Editing a minibinder against KhpA

The target is KhpA, a bacterial RNA-binding protein. Its site is mostly helical and mixes hydrophobic side chains with polar and positively charged ones.

Target sequence: MRYFLELVLQRLIRHPDDVDLRQIEETGHTTFQISVHPEDIGRVIGRNGKTINAIRGVLNAAGSRSDTRVTVQLFENSAA

Starting binder, 85 residues long: PSLREILRAVREVLKEVLEEEGIEDIDDSLTDLIIRMIGYLIEVLEASTAEEIVNAAEVVVKHYLSPEVVEYFKSKLRERLGGVL

The two are predicted to dock like this:
């Protein structure tokens, strides 16, 4: 799961130095917290949220093999 | 059949459907991303039959295509996979 997200983000983002990916493991529940540069947030979300929702769908399909729900949270890094 | 041959078939069917339906908001870059996501699912789910591969592809494409187009894509992919597998 983590490697898949890294590969997908690598294809979508233009500011890799500003990416933070955190993984929080709980019994039956994995949470990924993705922080990206403000200029990259739209590319990760995709038009009408299609890309982030496809990513969520993929991870939950993969997680079902181990009875694991997957949550993906997306944040902007504040580059003030 | 290798994963590469299967994904080539998936890509071909997807591009044909996009062209036939006149879908312009899914460019080659997004198509590449869609295929990579499908490839990941095929590997993780150990999908080996045509139906399993079609189901993996549906997980991704249903977020980009209308339900009617998804069903057309599935039917066309199922036929194409009969020649690959």
């Amino acid at each position: 799961m983590r490697y898949f997200l890294e590969l997908v983000l690598q294809r979508l983002i233009r500011h890799p130095d500003d990416v933070d990916l955190r993984q929080i493991e709980e019994t039956g529940h994995t949470t990924f917290q993705i922080s990206v540069h403000p200029e990259d947030i739209g590319r990760v979300i995709g038009r009408n949220g299609k890309t982030i929702n496809a990513i969520r769908g993929v991870l939950n399909a993969a997680g079902s093999r181990s009875d694991t729900r997957v949550t993906v949270q997306l944040f902007e890094n504040s580059a003030a | 059949p290798s994963l590469r041959e299967i994904l080539r078939a998936v890509r071909e069917v997807l591009k044909e459907v996009l062209e036939e339906e006149g879908i312009e908001d899914i460019d080659d870059s997004l198509t590449d991303l869609i295929i990579r996501m499908i490839g990941y699912l095929i590997e993780v789910l150990e999908a080996s039959t045509a139906e399993e591969i079609v189901n993996a592809a549906e997980v991704v494409v249903k977020h980009y295509l209308s339900p009617e187009v998804v069903e057309y894509f599935k039917s066309k992919l199922r036929e194409r996979l009969g020649g690959v597998l």

However plausible they look, all structures and outcomes here are computed, not measured. Every edit changes a binder residue, and each candidate is built on the running best and compared with it.

Should we expect R36->F to leave binding intact, or change it?

Result: Change it, for the better, by prediction. On the binder's second helix, R36 lies against the target's R11, like charge beside like charge. Phenylalanine still touches R11 and adds the target's F4, L7 and V8, probably replacing repulsion with hydrophobic packing. This becomes the running best.

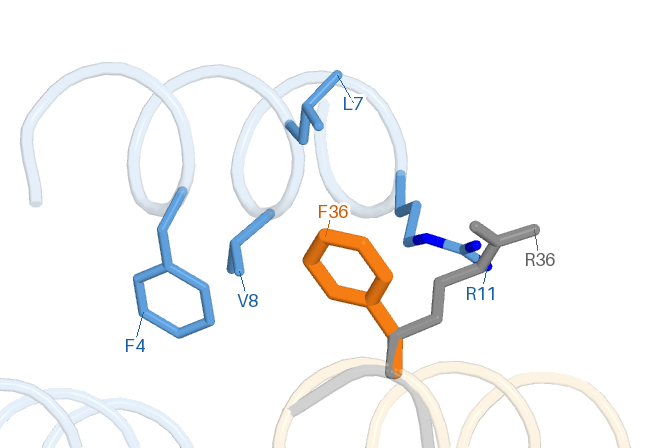
R36->F, with the old side chain gray, the new one orange, and target F4, L7, V8 and R11 blue. Each close-up shows one of several predicted models, with close polar atoms joined by dashes; the text follows the consensus of the predictions, so the two can differ.

Is the F36->I + Y40->I + L41->Y + L45->K candidate a better binder than the running best?

Result: No, it is predicted to be far poorer. Along the second helix, I36 retains only target R11, I40 loses tyrosine's hydrogen bond to the target's M1 backbone and its contact with V58 and A62, and K45 lets go of target R65. Y41 adds target A61. No single edit can be blamed.

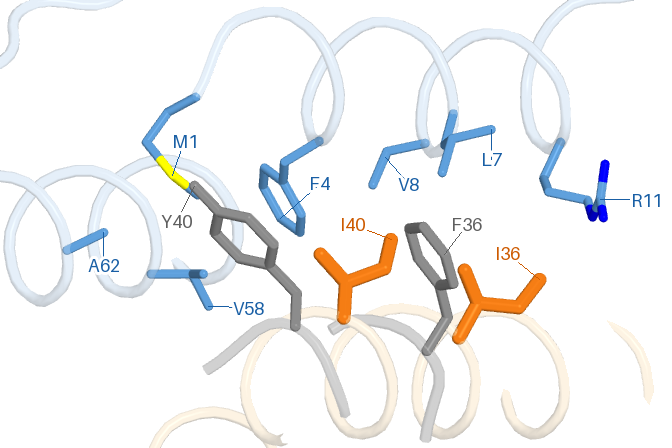
Y40->I and F36->I with target M1, F4, L7, V8, R11, V58 and A62.

Does L45->F make this a weaker binder?

Result: Not weaker, just about equivalent in prediction. Phenylalanine stays against target R65 and reaches A61, but the backbone hydrogen bond to R65 disappears. Gain and loss may cancel, and the running best stands.

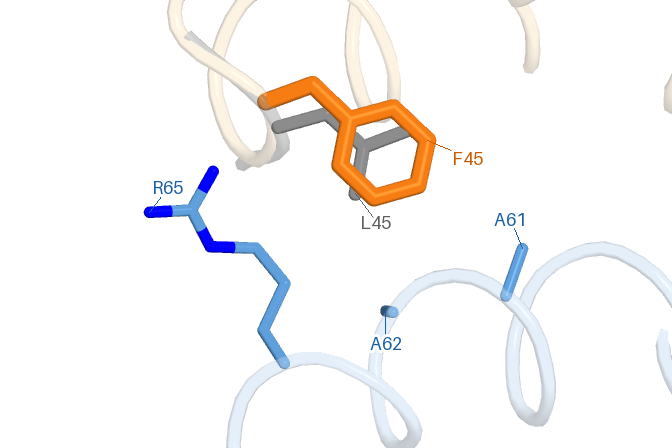
L45->F with target A61, A62 and R65.

Y40->A + L41->F + V59->Q + Y64->T: keep or toss?

Result: Toss; predicted binding worsens greatly. The candidate cannot be placed reliably, so its contacts are unknown. Shrinking Y40 and the third helix's Y64, which lay against target K50 and A54 and hydrogen-bonded to T51, plausibly removes important support, though the other edits may contribute.

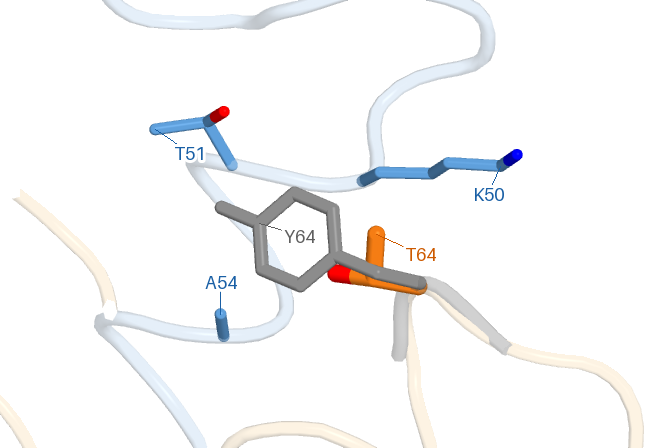
Y64->T laid onto the earlier design's pose, with target K50, T51 and A54.

Should we expect Y40->W to leave binding intact, or change it?

Result: Leave it about intact, as modelled. Tryptophan covers the same target F4, V58 and A62, and touches M1 without the hydrogen bond. Binder L41 and V59 also gain contacts. The large ring may matter more than the bond, but Y40 stays.

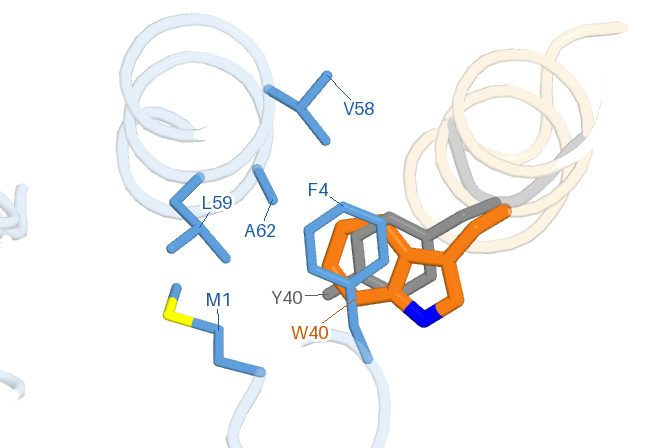
Y40->W with target M1, F4, V58, L59 and A62.

Does F36->I + E46->G + V59->E + Y64->F give a better binder than the running best?

Result: No, a poorer one, by prediction. I36 loses target F4, L7 and V8, while G46 and E59 give up marginal contacts. F64 stays in place but cannot hydrogen-bond to target T51. Losing the ring at 36 is a likely contributor, though it is not isolated.

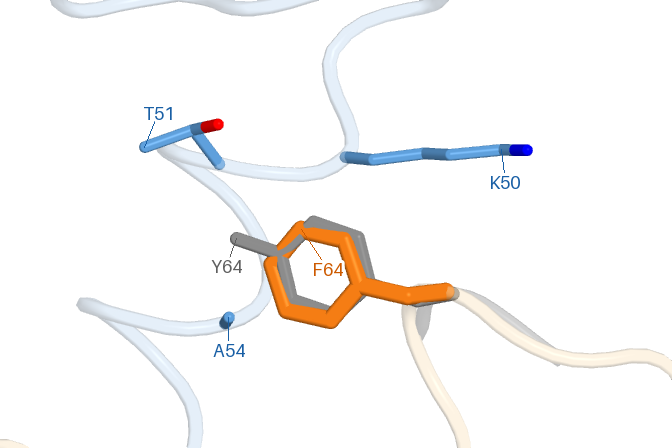
Y64->F with target K50, T51 and A54.

Might H63->E make the binder weaker?

Result: Not weaker; computed binding is comparable. Either side chain rests on target N53 and A54 from the third helix. Binder E46 gains a salt bridge to target R65 without evident benefit, and the edit is left behind.

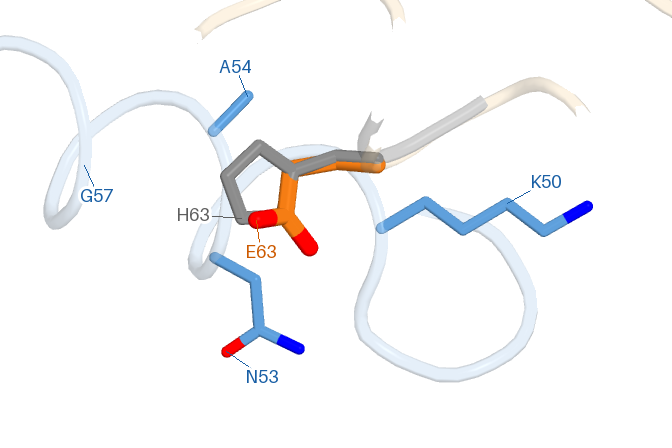
H63->E with target K50, N53, A54 and G57.

E46->R: keep or toss, binding-wise?

Result: Either, as predicted binding hardly moves. E46 only grazes target R65, and arginine puts a like charge nearby. Perhaps this loop position has room to accommodate the repulsion. The running best retains E46.

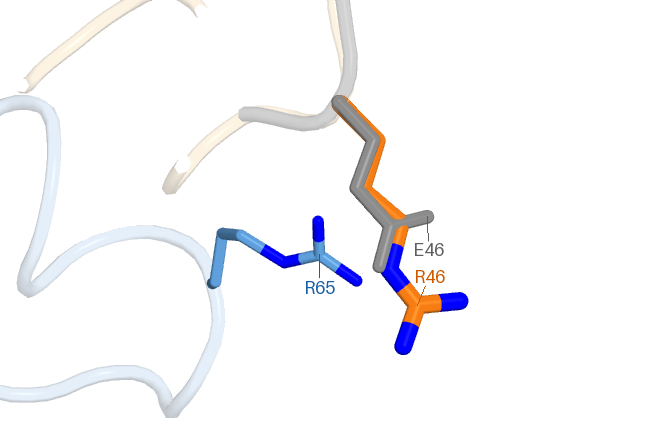
E46->R with target R65.

Should F36->I + L45->P + V59->N + S75->E leave binding intact, or change it?

Result: Change it, much for the worse, in prediction. I36 again holds only target R11. Proline, which tends to disrupt helices, loses target R65, and neighbouring binder V44 releases A62 and R65. Binder L41 and E43 engage R65 instead, suggesting a shifted helix end. N59 and E75 make no lasting contact.

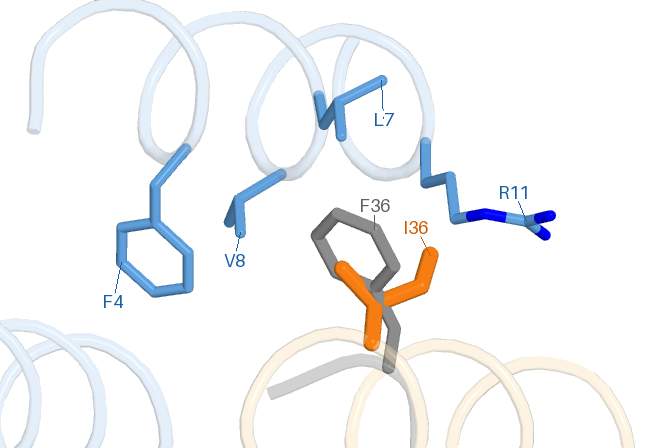
F36->I with target F4, L7, V8 and R11.

Is the H63->Y candidate a better binder than the running best?

Result: No, they are predicted to be on par. Tyrosine keeps target N53 and A54 and adds G57, but the extra contact brings no clear advantage, so H63 remains.

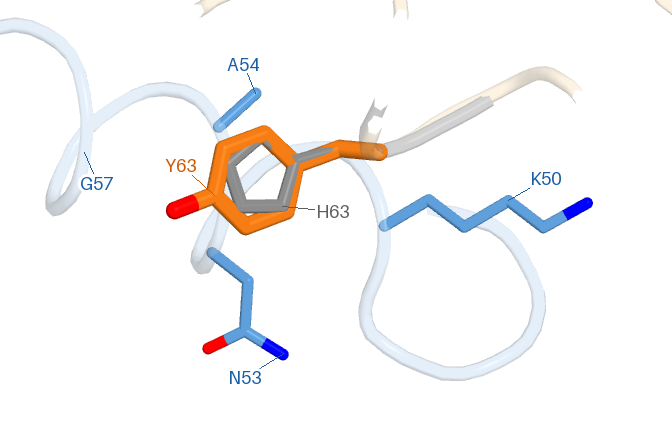
H63->Y with target K50, N53, A54 and G57.

Does L33->E weaken the binder?

Result: Yes, it is predicted to be far weaker. On the second helix, leucine nestles against target V8 and L12. Glutamate keeps L12 and forms a salt bridge with target R11, but loses V8. The bridge probably cannot repay the cost of drawing a charge out of water onto a hydrophobic surface.

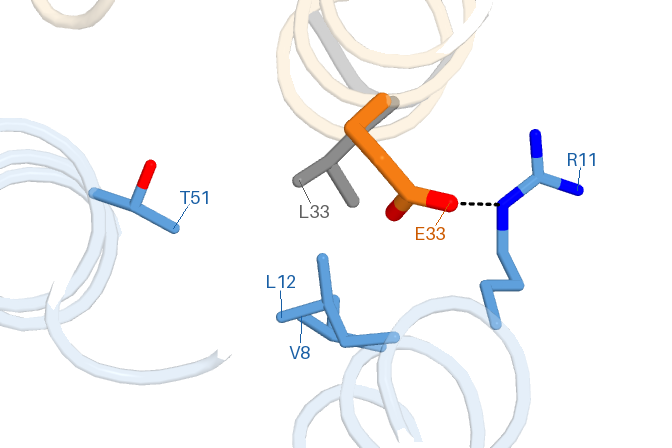
L33->E with target V8, R11, L12 and T51.

F36->Y: keep or toss?

Result: Either; modelled binding is about the same. Tyrosine loses target R11 but preserves F4, L7 and V8, suggesting that covering this hydrophobic patch is the ring's main job. F36 stays.

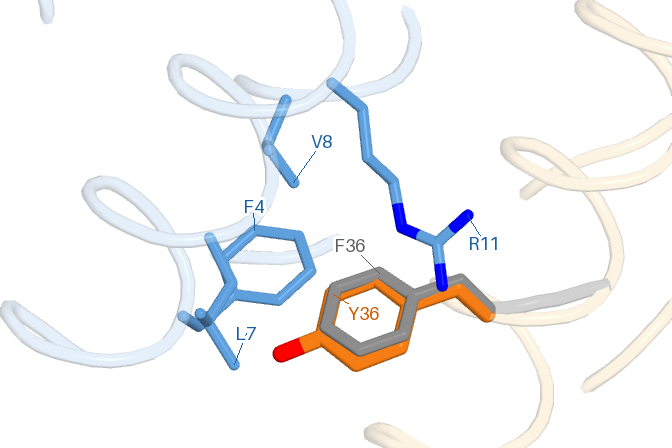
F36->Y with target F4, L7, V8 and R11.

Should we expect F36->Q + M37->I + L41->Q + Y64->W to preserve binding, or change it?

Result: Change it, with a large predicted loss. No dependable placement emerges, so new contacts cannot explain it. Previously, binder F36, M37 and L41 together covered target F4, L7, V8 and V58, a surface that polar glutamines probably suit poorly.

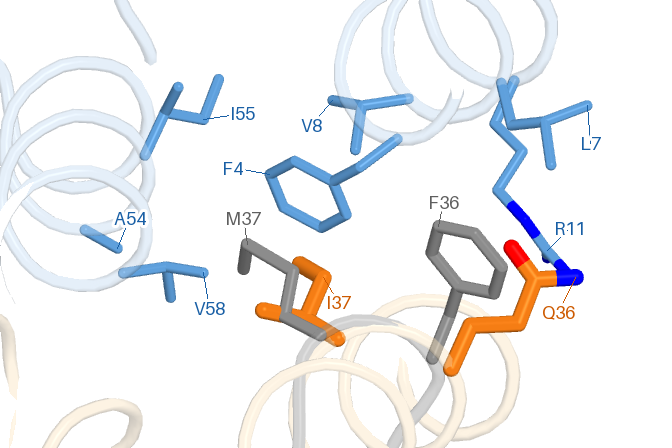
M37->I and F36->Q laid onto the earlier design's pose, with target F4, L7, V8, R11, A54, I55 and V58.

Does Y64->W alone make a better binder than the running best?

Result: No, the predictions are about level. Tryptophan lies against target K50, T51 and A54 without tyrosine's hydrogen bond, which therefore seems dispensable. This points to the other edits, or the combination, for the previous candidate's loss. Y64 is retained.

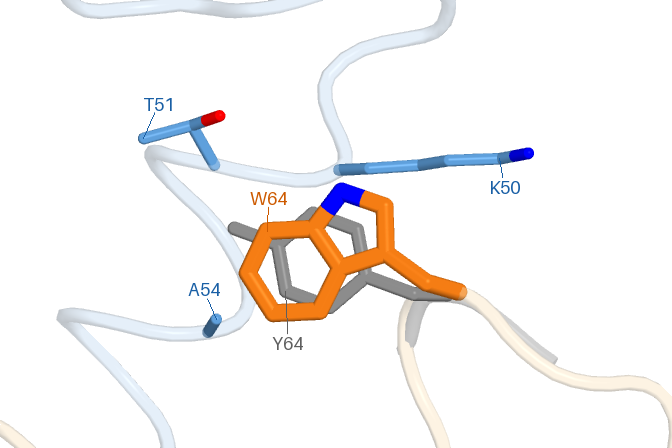
Y64->W with target K50, T51 and A54.

Might P1->S + D25->E + L45->F + E58->K make a weaker binder?

Result: Not weaker; predicted to be stronger, in fact. F45 again gains target A61 and gives up the backbone hydrogen bond to R65. In a loop, E25 loses aspartate's salt bridge to target R47 and only brushes R47 and K50. Binder positions 1 and 58 have no stable contact before or after. Since L45->F alone is neutral, the contacts do not explain the gain. All four edits enter the running best.

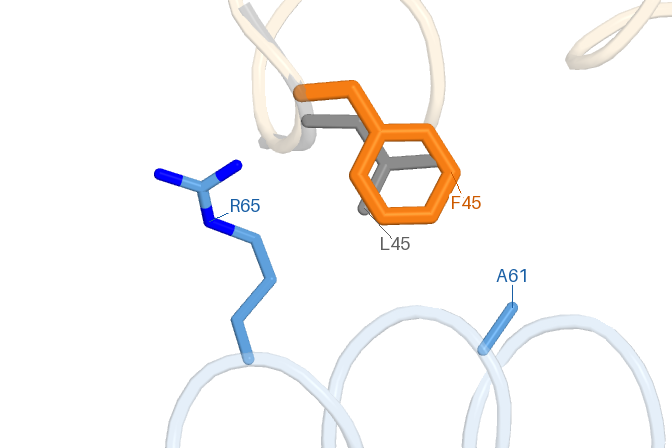
L45->F with target A61 and R65.

F36->I + Y40->E + F45->K + A50->S: keep or toss?

Result: Toss; computed binding falls sharply. I36 loses target F4 and V8. E40 leaves target M1, V58 and A62 and sets a charge against Y3, F4 and L7. K45 hydrogen-bonds to the target's A61 backbone, and binder position 50 stays out of contact. The lost rings are a plausible joint cause.

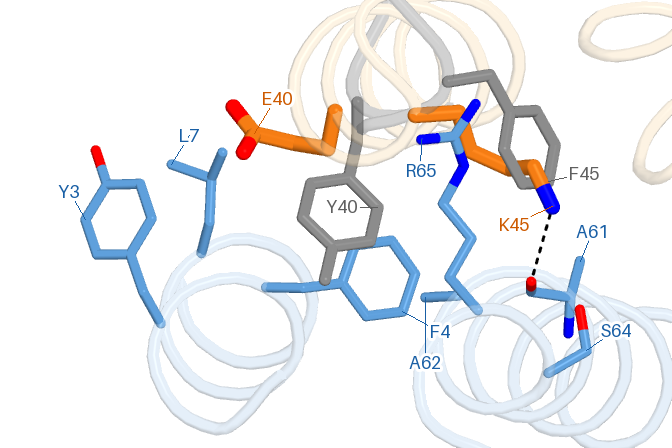
Y40->E and F45->K with target Y3, F4, L7, A61, A62, S64 and R65.

Should L41->D leave binding intact, or change it?

Result: Change it, greatly for the worse, as modelled. Leucine rests on target V58, whereas aspartate only skims A61, and binder M37 also slips from V58 to A54. A short, charged side chain appears ill suited to this hydrophobic spot.

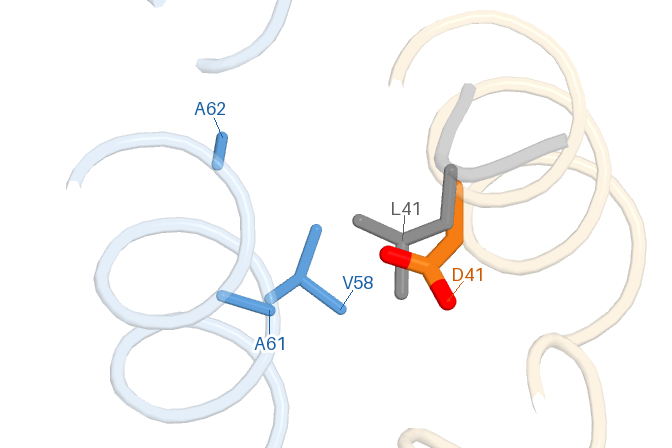
L41->D with target V58, A61 and A62.

Is the K15->E candidate a better binder than the running best?

Result: No, they are expected to bind about equally. Neither side chain at this first-helix position holds a contact with the target, which probably explains why reversing the charge matters little. K15 stays.

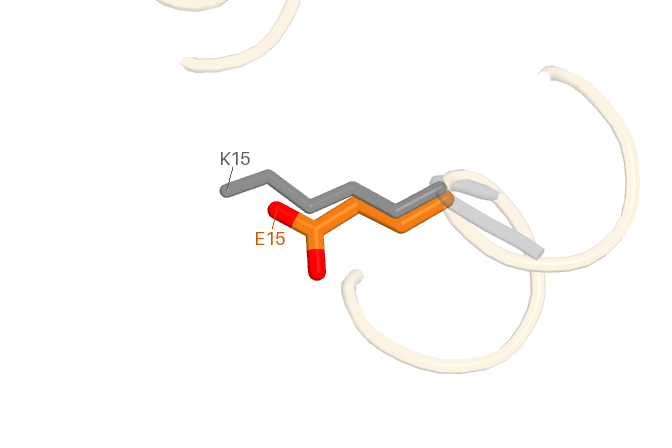
K15->E, with no target residue near enough to draw.

The overall best carries P1->S + D25->E + R36->F + L45->F + E58->K. It is predicted to bind far better than the starting design, and its interface is modelled with confidence.

Final sequence: SSLREILRAVREVLKEVLEEEGIEEIDDSLTDLIIFMIGYLIEVFEASTAEEIVNAAKVVVKHYLSPEVVEYFKSKLRERLGGVL

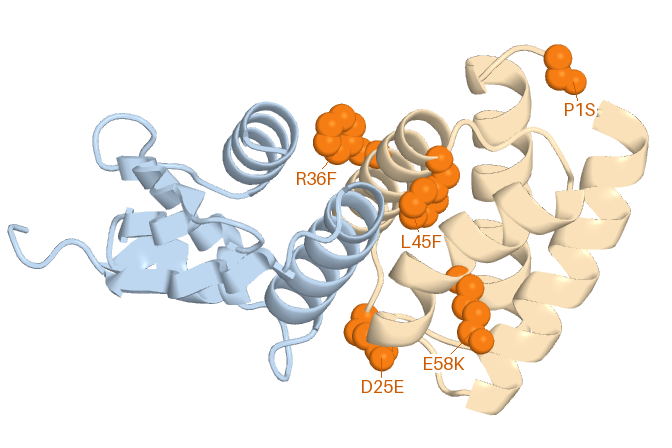
The whole final complex, with the target pale blue, the binder pale orange and side chains that differ from the start as orange spheres.

Against KhpA, the predictions favor a hydrophobic face on the binder's second helix. It places leucine at 33 on target V8 and L12, phenylalanine or tyrosine at 36 on F4, L7 and V8, tyrosine or tryptophan at 40 on F4, V58 and A62, and leucine at 41 on V58. Binder M37 and V44 complete the face, with leucine or phenylalanine at 45 beside target R65. On the third helix, tyrosine or tryptophan suits position 64 near target K50, T51 and A54, while 63 accepts histidine, glutamate or tyrosine.

The predictions disfavor arginine at binder position 36 and acidic side chains at 33 or 41, even where a salt bridge forms. Replacing the rings at 36 and 40 with smaller side chains also looks costly, although that evidence comes only from combined edits.